# Reading a nanobody interface with an Smr domain

An aspartate on a helix of the target, an Smr domain-containing protein, meets three residues of the starting nanobody: a serine, a threonine and a leucine. Nearby, an isoleucine-rich target strand pairs with the binder's CDR3 loop.

Target sequence: MDPVIIPIDGVLDLHTFAPGELKDLMHDYIDACLEAGIHDLRIIHGKGSGVMRARVRSLLKKDPRVAAVEDAPADAGGWGATLVRLNRT

Starting binder: EVQLVESGGGLVQPGGSLTLSCAASGFTFRFASMAWYRQAPGKKRELVAGIHDGLPPRYADSVKGRFTISRDNAKNSVYLQMNSLRAEDTAVYYCAATLYNSAGGTLEIYWGQGTLVTVSS

This is the structural model for those sequences.
């Protein structure tokens, strides 16, 4: 199985992942962002049936490293994306 | 070259136990986030357990209290102890390693080939 390569640039695209794959992935992605000094994220989950969106937002609301969770504006993905601000330090 | 080799799968009766092992090579093991995933026929892959240096192990709700993830950094290995097995635990189990490449600015996820666990009477 080919490795999955994810740029640590603050934009995480989840279109190819199943809801059951997200918990550890998002934990590690957020750790990597904090290590890189990135505190503003855009999580792209798609509009679909809303299952991925609901899972992503549930995980973010439970994560103590997350300061805020907001819907994305239309030019940043709208309902198909979620904006995240991480706690500094 | 990153390699992950799972072993320990097999046929077991309900209520039984198995220990899965994953031998890792080609990276600095103690810095990797390690996890076990599983995929049952016709279903999407799901996290079973994760272990990251400095954090408590994480478990799917369906396996809490029955499964234990552990790692042995001296042996570059991660383990999954599976107790009180049920038919719904039948799946291919995959070892995964997540590496942060700070020089390249990437998070990299590597997967093993999988080991089959069948829980059947």
């Amino acid at each position: 199985m080919d490795p999955v390569i994810i740029p640590i640039d603050g934009v995480l695209d989840l279109h190819t992942f199943a809801p059951g794959e997200l918990k550890d992935l998002m934990h590690d992605y957020i750790d990597a962002c904090l290590e890189a000094g990135i505190h503003d994220l855009r999580i792209i989950h798609g509009k679909g049936s809303g299952v991925m969106r609901a899972r992503v937002r549930s995980l973010l609301k439970k994560d103590p490293r997350v300061a805020a969770v907001e819907d994305a504006p239309a030019d940043a993905g709208g309902w198909g994306a979620t904006l995240v601000r991480l706690n500094r330090t | 070259e990153v390699q992950l080799v799972e072993s320990g799968g097999g046929l077991v009766q309900p209520g039984g136990s198995l220990t899965l092992s994953c031998a890792a090579s080609g990276f600095t093991f103690r810095f990797a986030s390690m996890a076990w995933y599983r995929q049952a026929p016709g279903k999407k892959r799901e996290l079973v357990a994760g272990i990251h240096d400095g954090l408590p192990p994480r478990y799917a709700d369906s396996v809490k209290g029955r499964f234990t993830i552990s790692r042995d950094n001296a042996k570059n290995s991660v383990y999954l102890q599976m107790n009180s097995l049920r038919a719904e635990d039948t799946a291919v189990y995959y070892c995964a390693a997540t590496l942060y490449n700070s020089a390249g600015g990437t998070l990299e996820i590597y997967w093993g080939q999988g080991t089959l666990v069948t829980v059947s009477s």

All structures and outcomes are computed rather than measured, with each effect judged by comparing predicted interfaces. Numbering runs sequentially along each chain, following no antibody scheme. Every round mutates the baseline, the best binder so far.

## CDR3 along the target strand

Problem 1. Give a verdict on tyrosine in place of Thr106 with isoleucine in place of Leu107: tighter, looser or the same predicted binding?

Solution. Looser. Binder residue 107 keeps its backbone hydrogen bond to target Ile6 but loses the helix residues Asp28 and Tyr29. Residue 106, formerly against target Ile5 and Ile6, now touches only Ile5. Either mutation could be responsible.

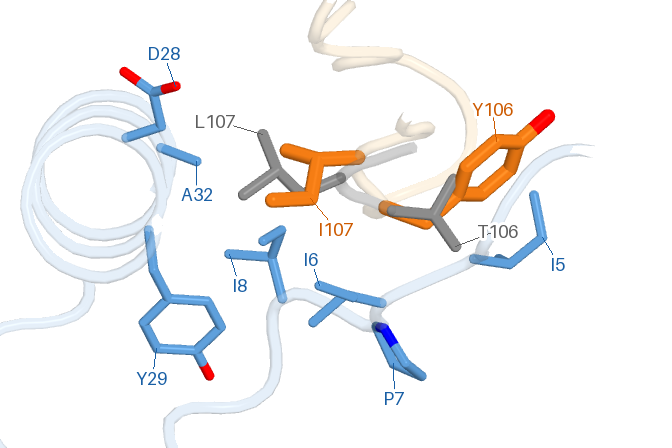
Tyrosine and isoleucine in place of Thr106 and Leu107, with old side chains gray, new ones orange, and target residues including Ile5, Ile6 and Tyr29 blue. Only one of the repeated predictions is pictured each time, with dashes for its possible hydrogen bonds; the discussion ignores those that don't recur across predictions.

Problem 2. A colleague expects isoleucine in place of Thr106 to weaken binding. Do the predictions agree?

Solution. No, predicted binding is comparable, and threonine stays. Both side chains branch near the backbone, a shape suited to strands, and both rest against target Ile5 and Ile6.

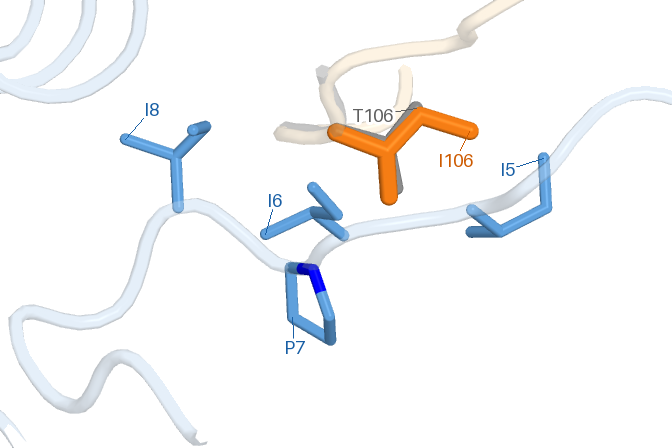
Isoleucine in place of Thr106, near target Ile5 and Ile6.

Problem 3. Classify the predicted effect of valine in place of Glu108: enhancing, neutral or detrimental?

Solution. Neutral, so glutamate remains. Either residue lies against target Ile5, which suggests that the charge contributes little here.

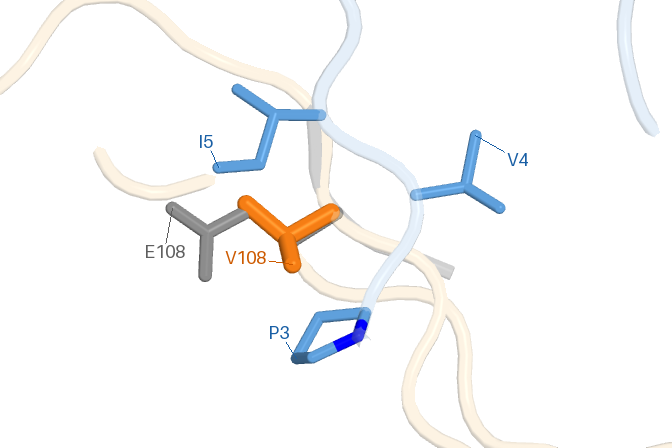
Valine in place of Glu108, near target Pro3, Val4 and Ile5.

Problem 4. What happens to affinity with isoleucine in place of Leu107 and aspartate in place of Glu108?

Solution. Predicted affinity falls sharply, and no reliable pose emerges. In the baseline, these residues span target Ile5, Ile6, Ile8 and the neighboring helix. Altered branching or aspartate's poor fit to strands might disturb that arrangement, but their effects cannot be separated.

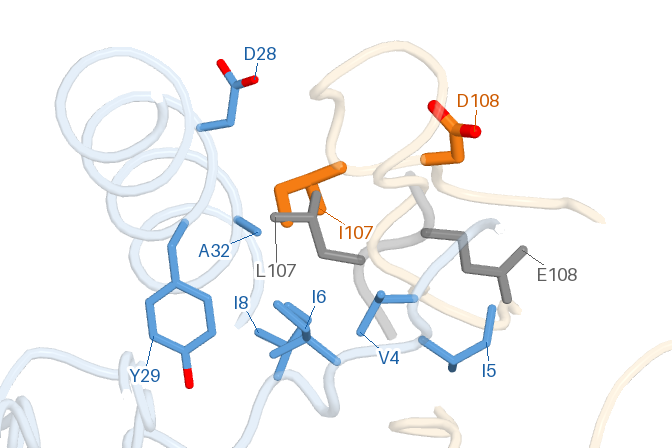
Isoleucine and aspartate in place of Leu107 and Glu108, with target Ile5, Ile6 and Tyr29.

Problem 5. With valine in place of Thr106, is modelled binding tighter, looser or the same?

Solution. Much looser. Threonine's packing against target Ile5 and Ile6 gives way to an uncertain complex. Since the similar isoleucine is tolerated, the contacts do not explain this result.

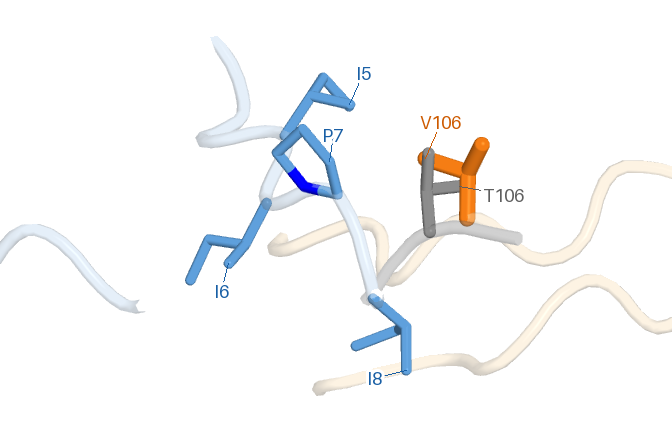
Valine in place of Thr106, overlaid on the baseline pose beside target Ile5 and Ile6.

Problem 6. Is a colleague right to expect poorer binding from tyrosine in place of Ile109?

Solution. Yes, predicted binding is far poorer. The isoleucine makes a backbone hydrogen bond with target Val4, whereas the variant cannot be placed with confidence. The larger ring may not fit beside the paired strands.

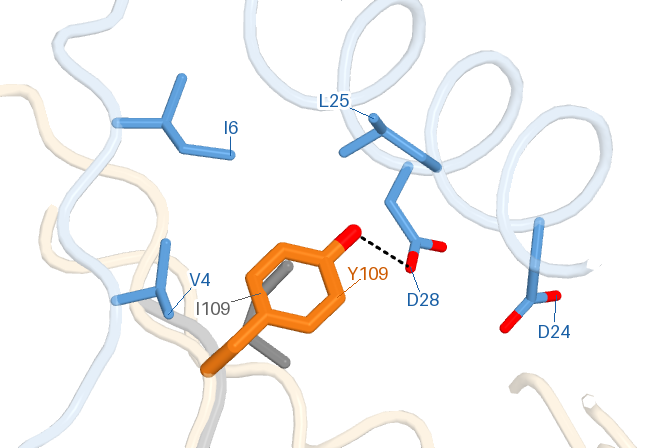
Tyrosine in place of Ile109, with target Val4, Asp24 and Leu25.

## The acidic helical face

Problem 7. Is asparagine in place of Tyr100 enhancing, neutral or detrimental for computed affinity?

Solution. Enhancing, and the mutation joins the baseline. The CDR3 tyrosine lies against target Ile8, Ala32 and Glu35. Asparagine keeps the Ala32 contact and donates a hydrogen bond to Glu35, which probably suits this carboxylate better than contact with a ring.

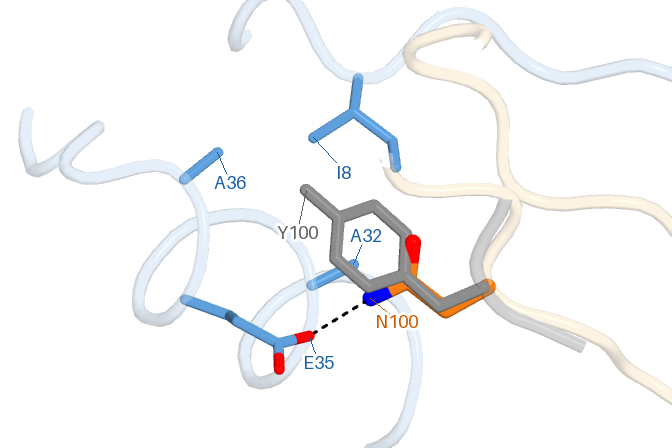
Asparagine in place of Tyr100, near target Ile8, Ala32 and Glu35.

Problem 8. How does affinity respond to lysine in place of Asn100?

Solution. It is predicted to fall steeply. No dependable pose replaces the one in which asparagine bonds to target Glu35. Lysine offers a complementary charge, but its long, flexible chain may fit poorly beside target Ala32.

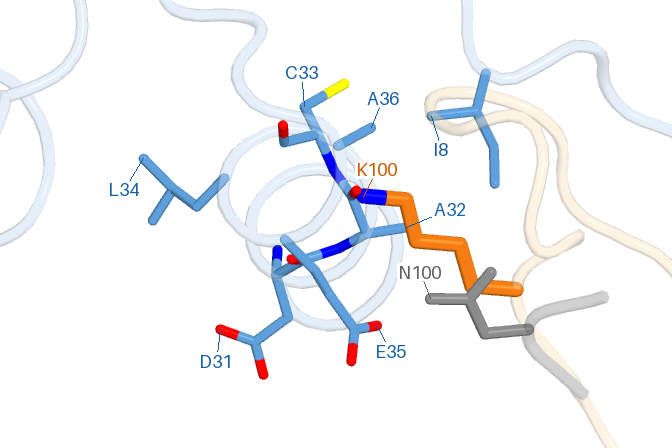
Lysine in place of Asn100, overlaid on the baseline pose beside target Ala32 and Glu35.

Problem 9. Give a verdict on arginine in place of Leu55: tighter, looser or unchanged?

Solution. Tighter in the prediction, so arginine is carried forward. The CDR2 leucine simply rests against target His27. Arginine preserves that packing, hydrogen-bonds to the histidine and forms a salt bridge with target Asp28. Its charged tip appears well matched to this acidic surface.

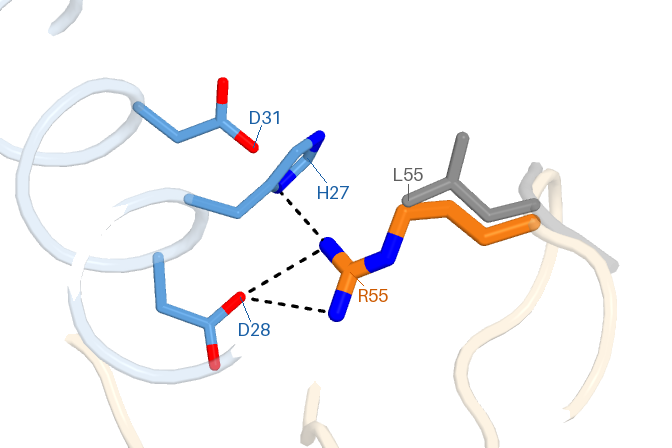
Arginine in place of Leu55, near target His27, Asp28 and Asp31.

Problem 10. A colleague suspects that aspartate in place of Arg58 weakens binding. Is that so?

Solution. Yes, modelled binding is weaker. This CDR2 arginine forms a salt bridge with target Asp24 despite sitting near the target's positive Lys23 and Arg55. Aspartate pairs with Lys23 instead but faces the like charge of Asp24. Pairing with Asp24 seems more valuable, although binder Ile109 and Trp111 also lose their packing against target Val4.

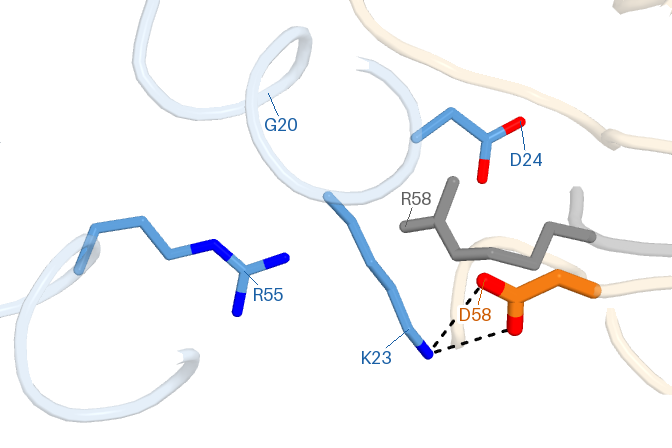
Aspartate in place of Arg58, near target Lys23, Asp24 and Arg55.

## Where strand and helix meet

Problem 11. Classify phenylalanine in place of Thr106: enhancing, neutral or detrimental?

Solution. Strongly detrimental to predicted affinity. The ring keeps target Ile5 but trades Ile6 for Pro7, while binder Ile109 and Trp111 stop packing against target Val4. Its bulk may unsettle the fit farther along the strand.

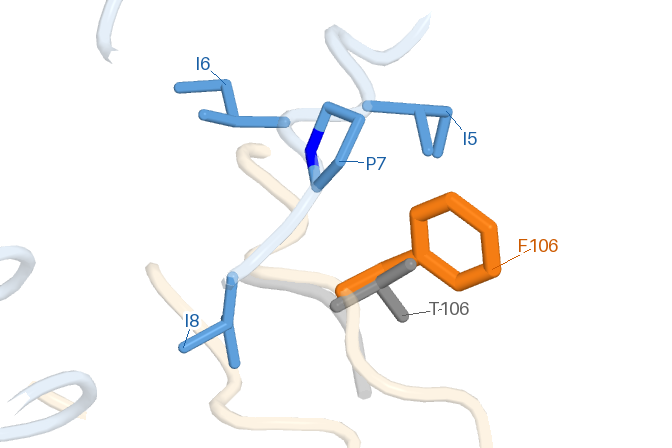
Phenylalanine in place of Thr106, near target Ile5, Ile6 and Pro7.

Problem 12. What does valine in place of Leu107 do to affinity?

Solution. Computed affinity drops greatly. The backbone bond to target Ile6 survives, but the shorter side chain touches target Ile8 instead of Asp28 and Tyr29. Leucine's reach to the helix probably matters, consistent with round 1.

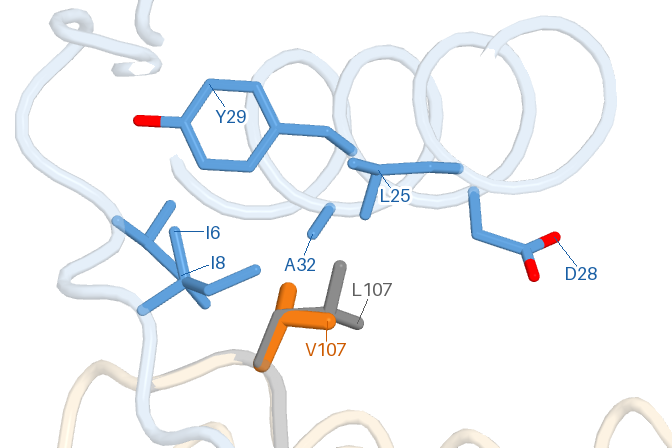
Valine in place of Leu107, near target Ile8, Asp28 and Tyr29.

## CDR2 and CDR3 across the site

Problem 13. With aspartate in place of Gly54 and arginine in place of Ser102, is binding tighter, looser or the same?

Solution. Predicted binding is tighter, and both mutations enter the baseline. In CDR3, serine only grazes target Glu35, whereas arginine lies along it and forms a salt bridge. In CDR2, glycine has no consistent partner, and aspartate sits near the like-charged target Asp31. Binder Arg55 also gains a bridge to target Asp24, while binder Thr98 loses contact with target Asp28. The new bridges plausibly outweigh the costs, but neither mutation is tested alone.

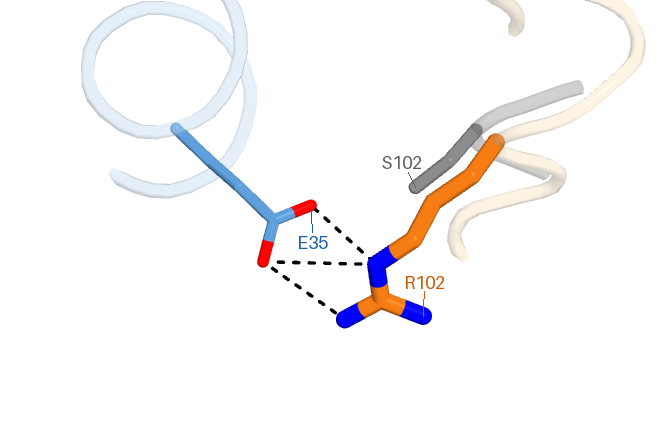
Arginine in place of Ser102, near target Glu35.

Problem 14. Does lysine in place of Arg55, with asparagine in place of Leu107, impair binding as a colleague thinks?

Solution. Yes, predicted binding is much worse, with no trustworthy pose. Lysine may not reproduce arginine's network with target Asp24, His27 and Asp28, and polar asparagine may substitute poorly for leucine against target Tyr29. The loss cannot be assigned to just one.

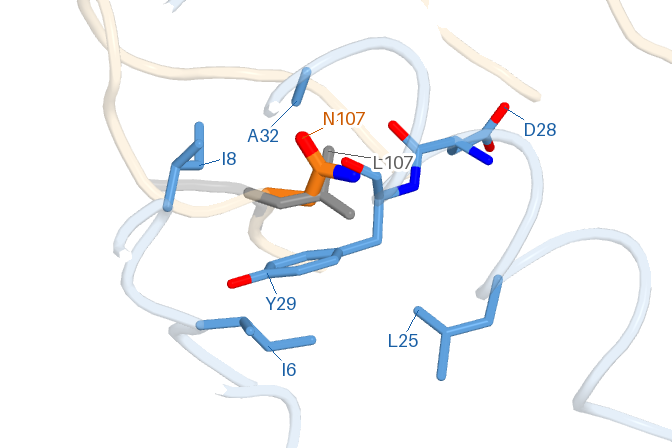
Asparagine in place of Leu107, overlaid on the baseline pose beside target Ile6, Asp28 and Tyr29.

Problem 15. Is isoleucine in place of Gly105 enhancing, neutral or detrimental?

Solution. Highly detrimental to modelled affinity. The backbone hydrogen bond to target Ile8 persists, but the binder shifts and its Arg55 loses the bridge to target Asp24. Glycine's small size or backbone freedom may let CDR3 seat properly.

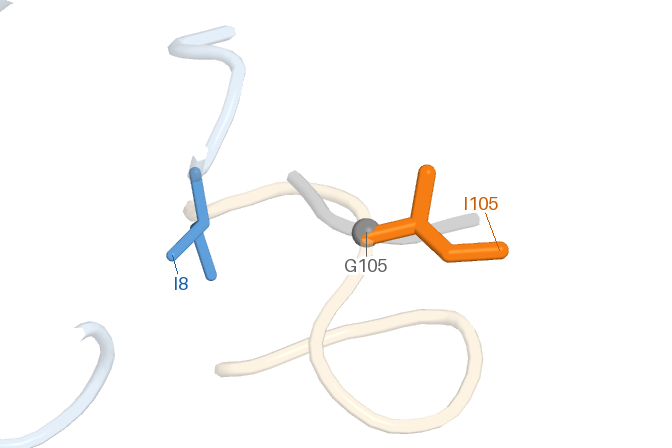
Isoleucine in place of Gly105, near target Ile8.

Problem 16. What happens to affinity with isoleucine in place of Gly105 and lysine in place of Thr106?

Solution. Predicted affinity falls far below the baseline's. The original pair engages target Ile5, Ile6 and Ile8, while the variant's placement is unresolved. The glycine mutation is damaging by itself, so lysine's share is unknown.

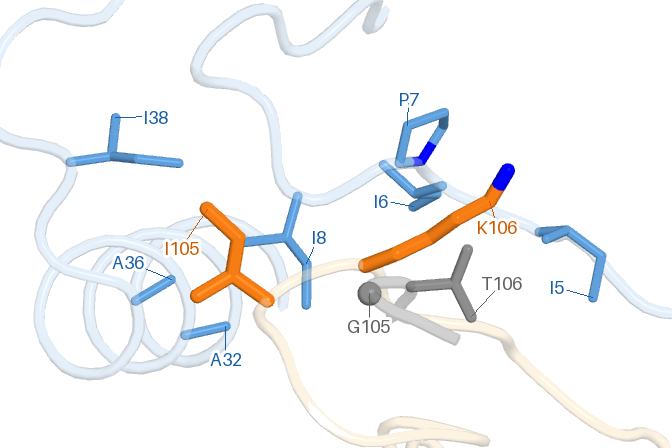
Isoleucine and lysine in place of Gly105 and Thr106, overlaid on the baseline pose beside target Ile5, Ile6 and Ile8.

## The whole interface

The best design comes from round 13 and carries Asp54, Arg55, Asn100 and Arg102. Its interface is confidently modelled, and its predicted binding is far better than the starting binder's.

Final binder: EVQLVESGGGLVQPGGSLTLSCAASGFTFRFASMAWYRQAPGKKRELVAGIHDDRPPRYADSVKGRFTISRDNAKNSVYLQMNSLRAEDTAVYYCAATLNNRAGGTLEIYWGQGTLVTVSS

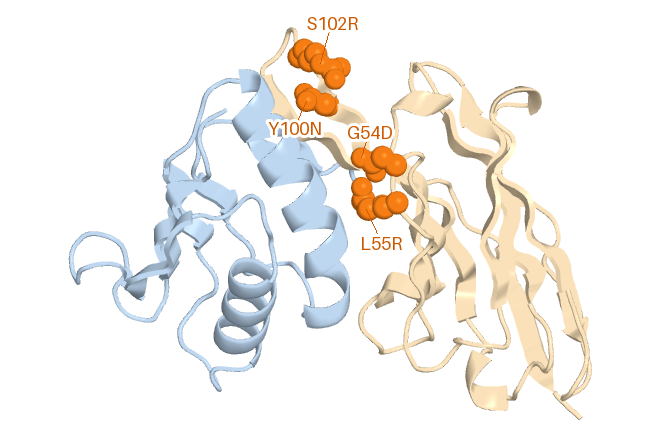
The final complex, with the target pale blue, the binder pale orange and side chains that differ from the start as orange spheres.

Along the strand, the predictions favor backbone pairing of binder residues 105, 107 and 109 with target Ile8, Ile6 and Val4. They prefer tiny glycine at 105, a leucine that reaches the helix at 107, and isoleucine over tyrosine at 109. Position 106 accepts threonine or isoleucine, and 108 accepts glutamate or valine.

Across the helical face, they favor hydrogen-bond donors and well-placed positive charges: binder Arg55 for target Asp24, His27 and Asp28, binder Arg58 for target Asp24, and binder Asn100 for target Glu35. Binder Arg102 also reaches Glu35, though it is tested only alongside Asp54. The binder changes to avoid, by these predictions, are bulk at 105, aromatics or valine at 106, a shorter side chain at 107, negative charge at 58 and lysine at 100.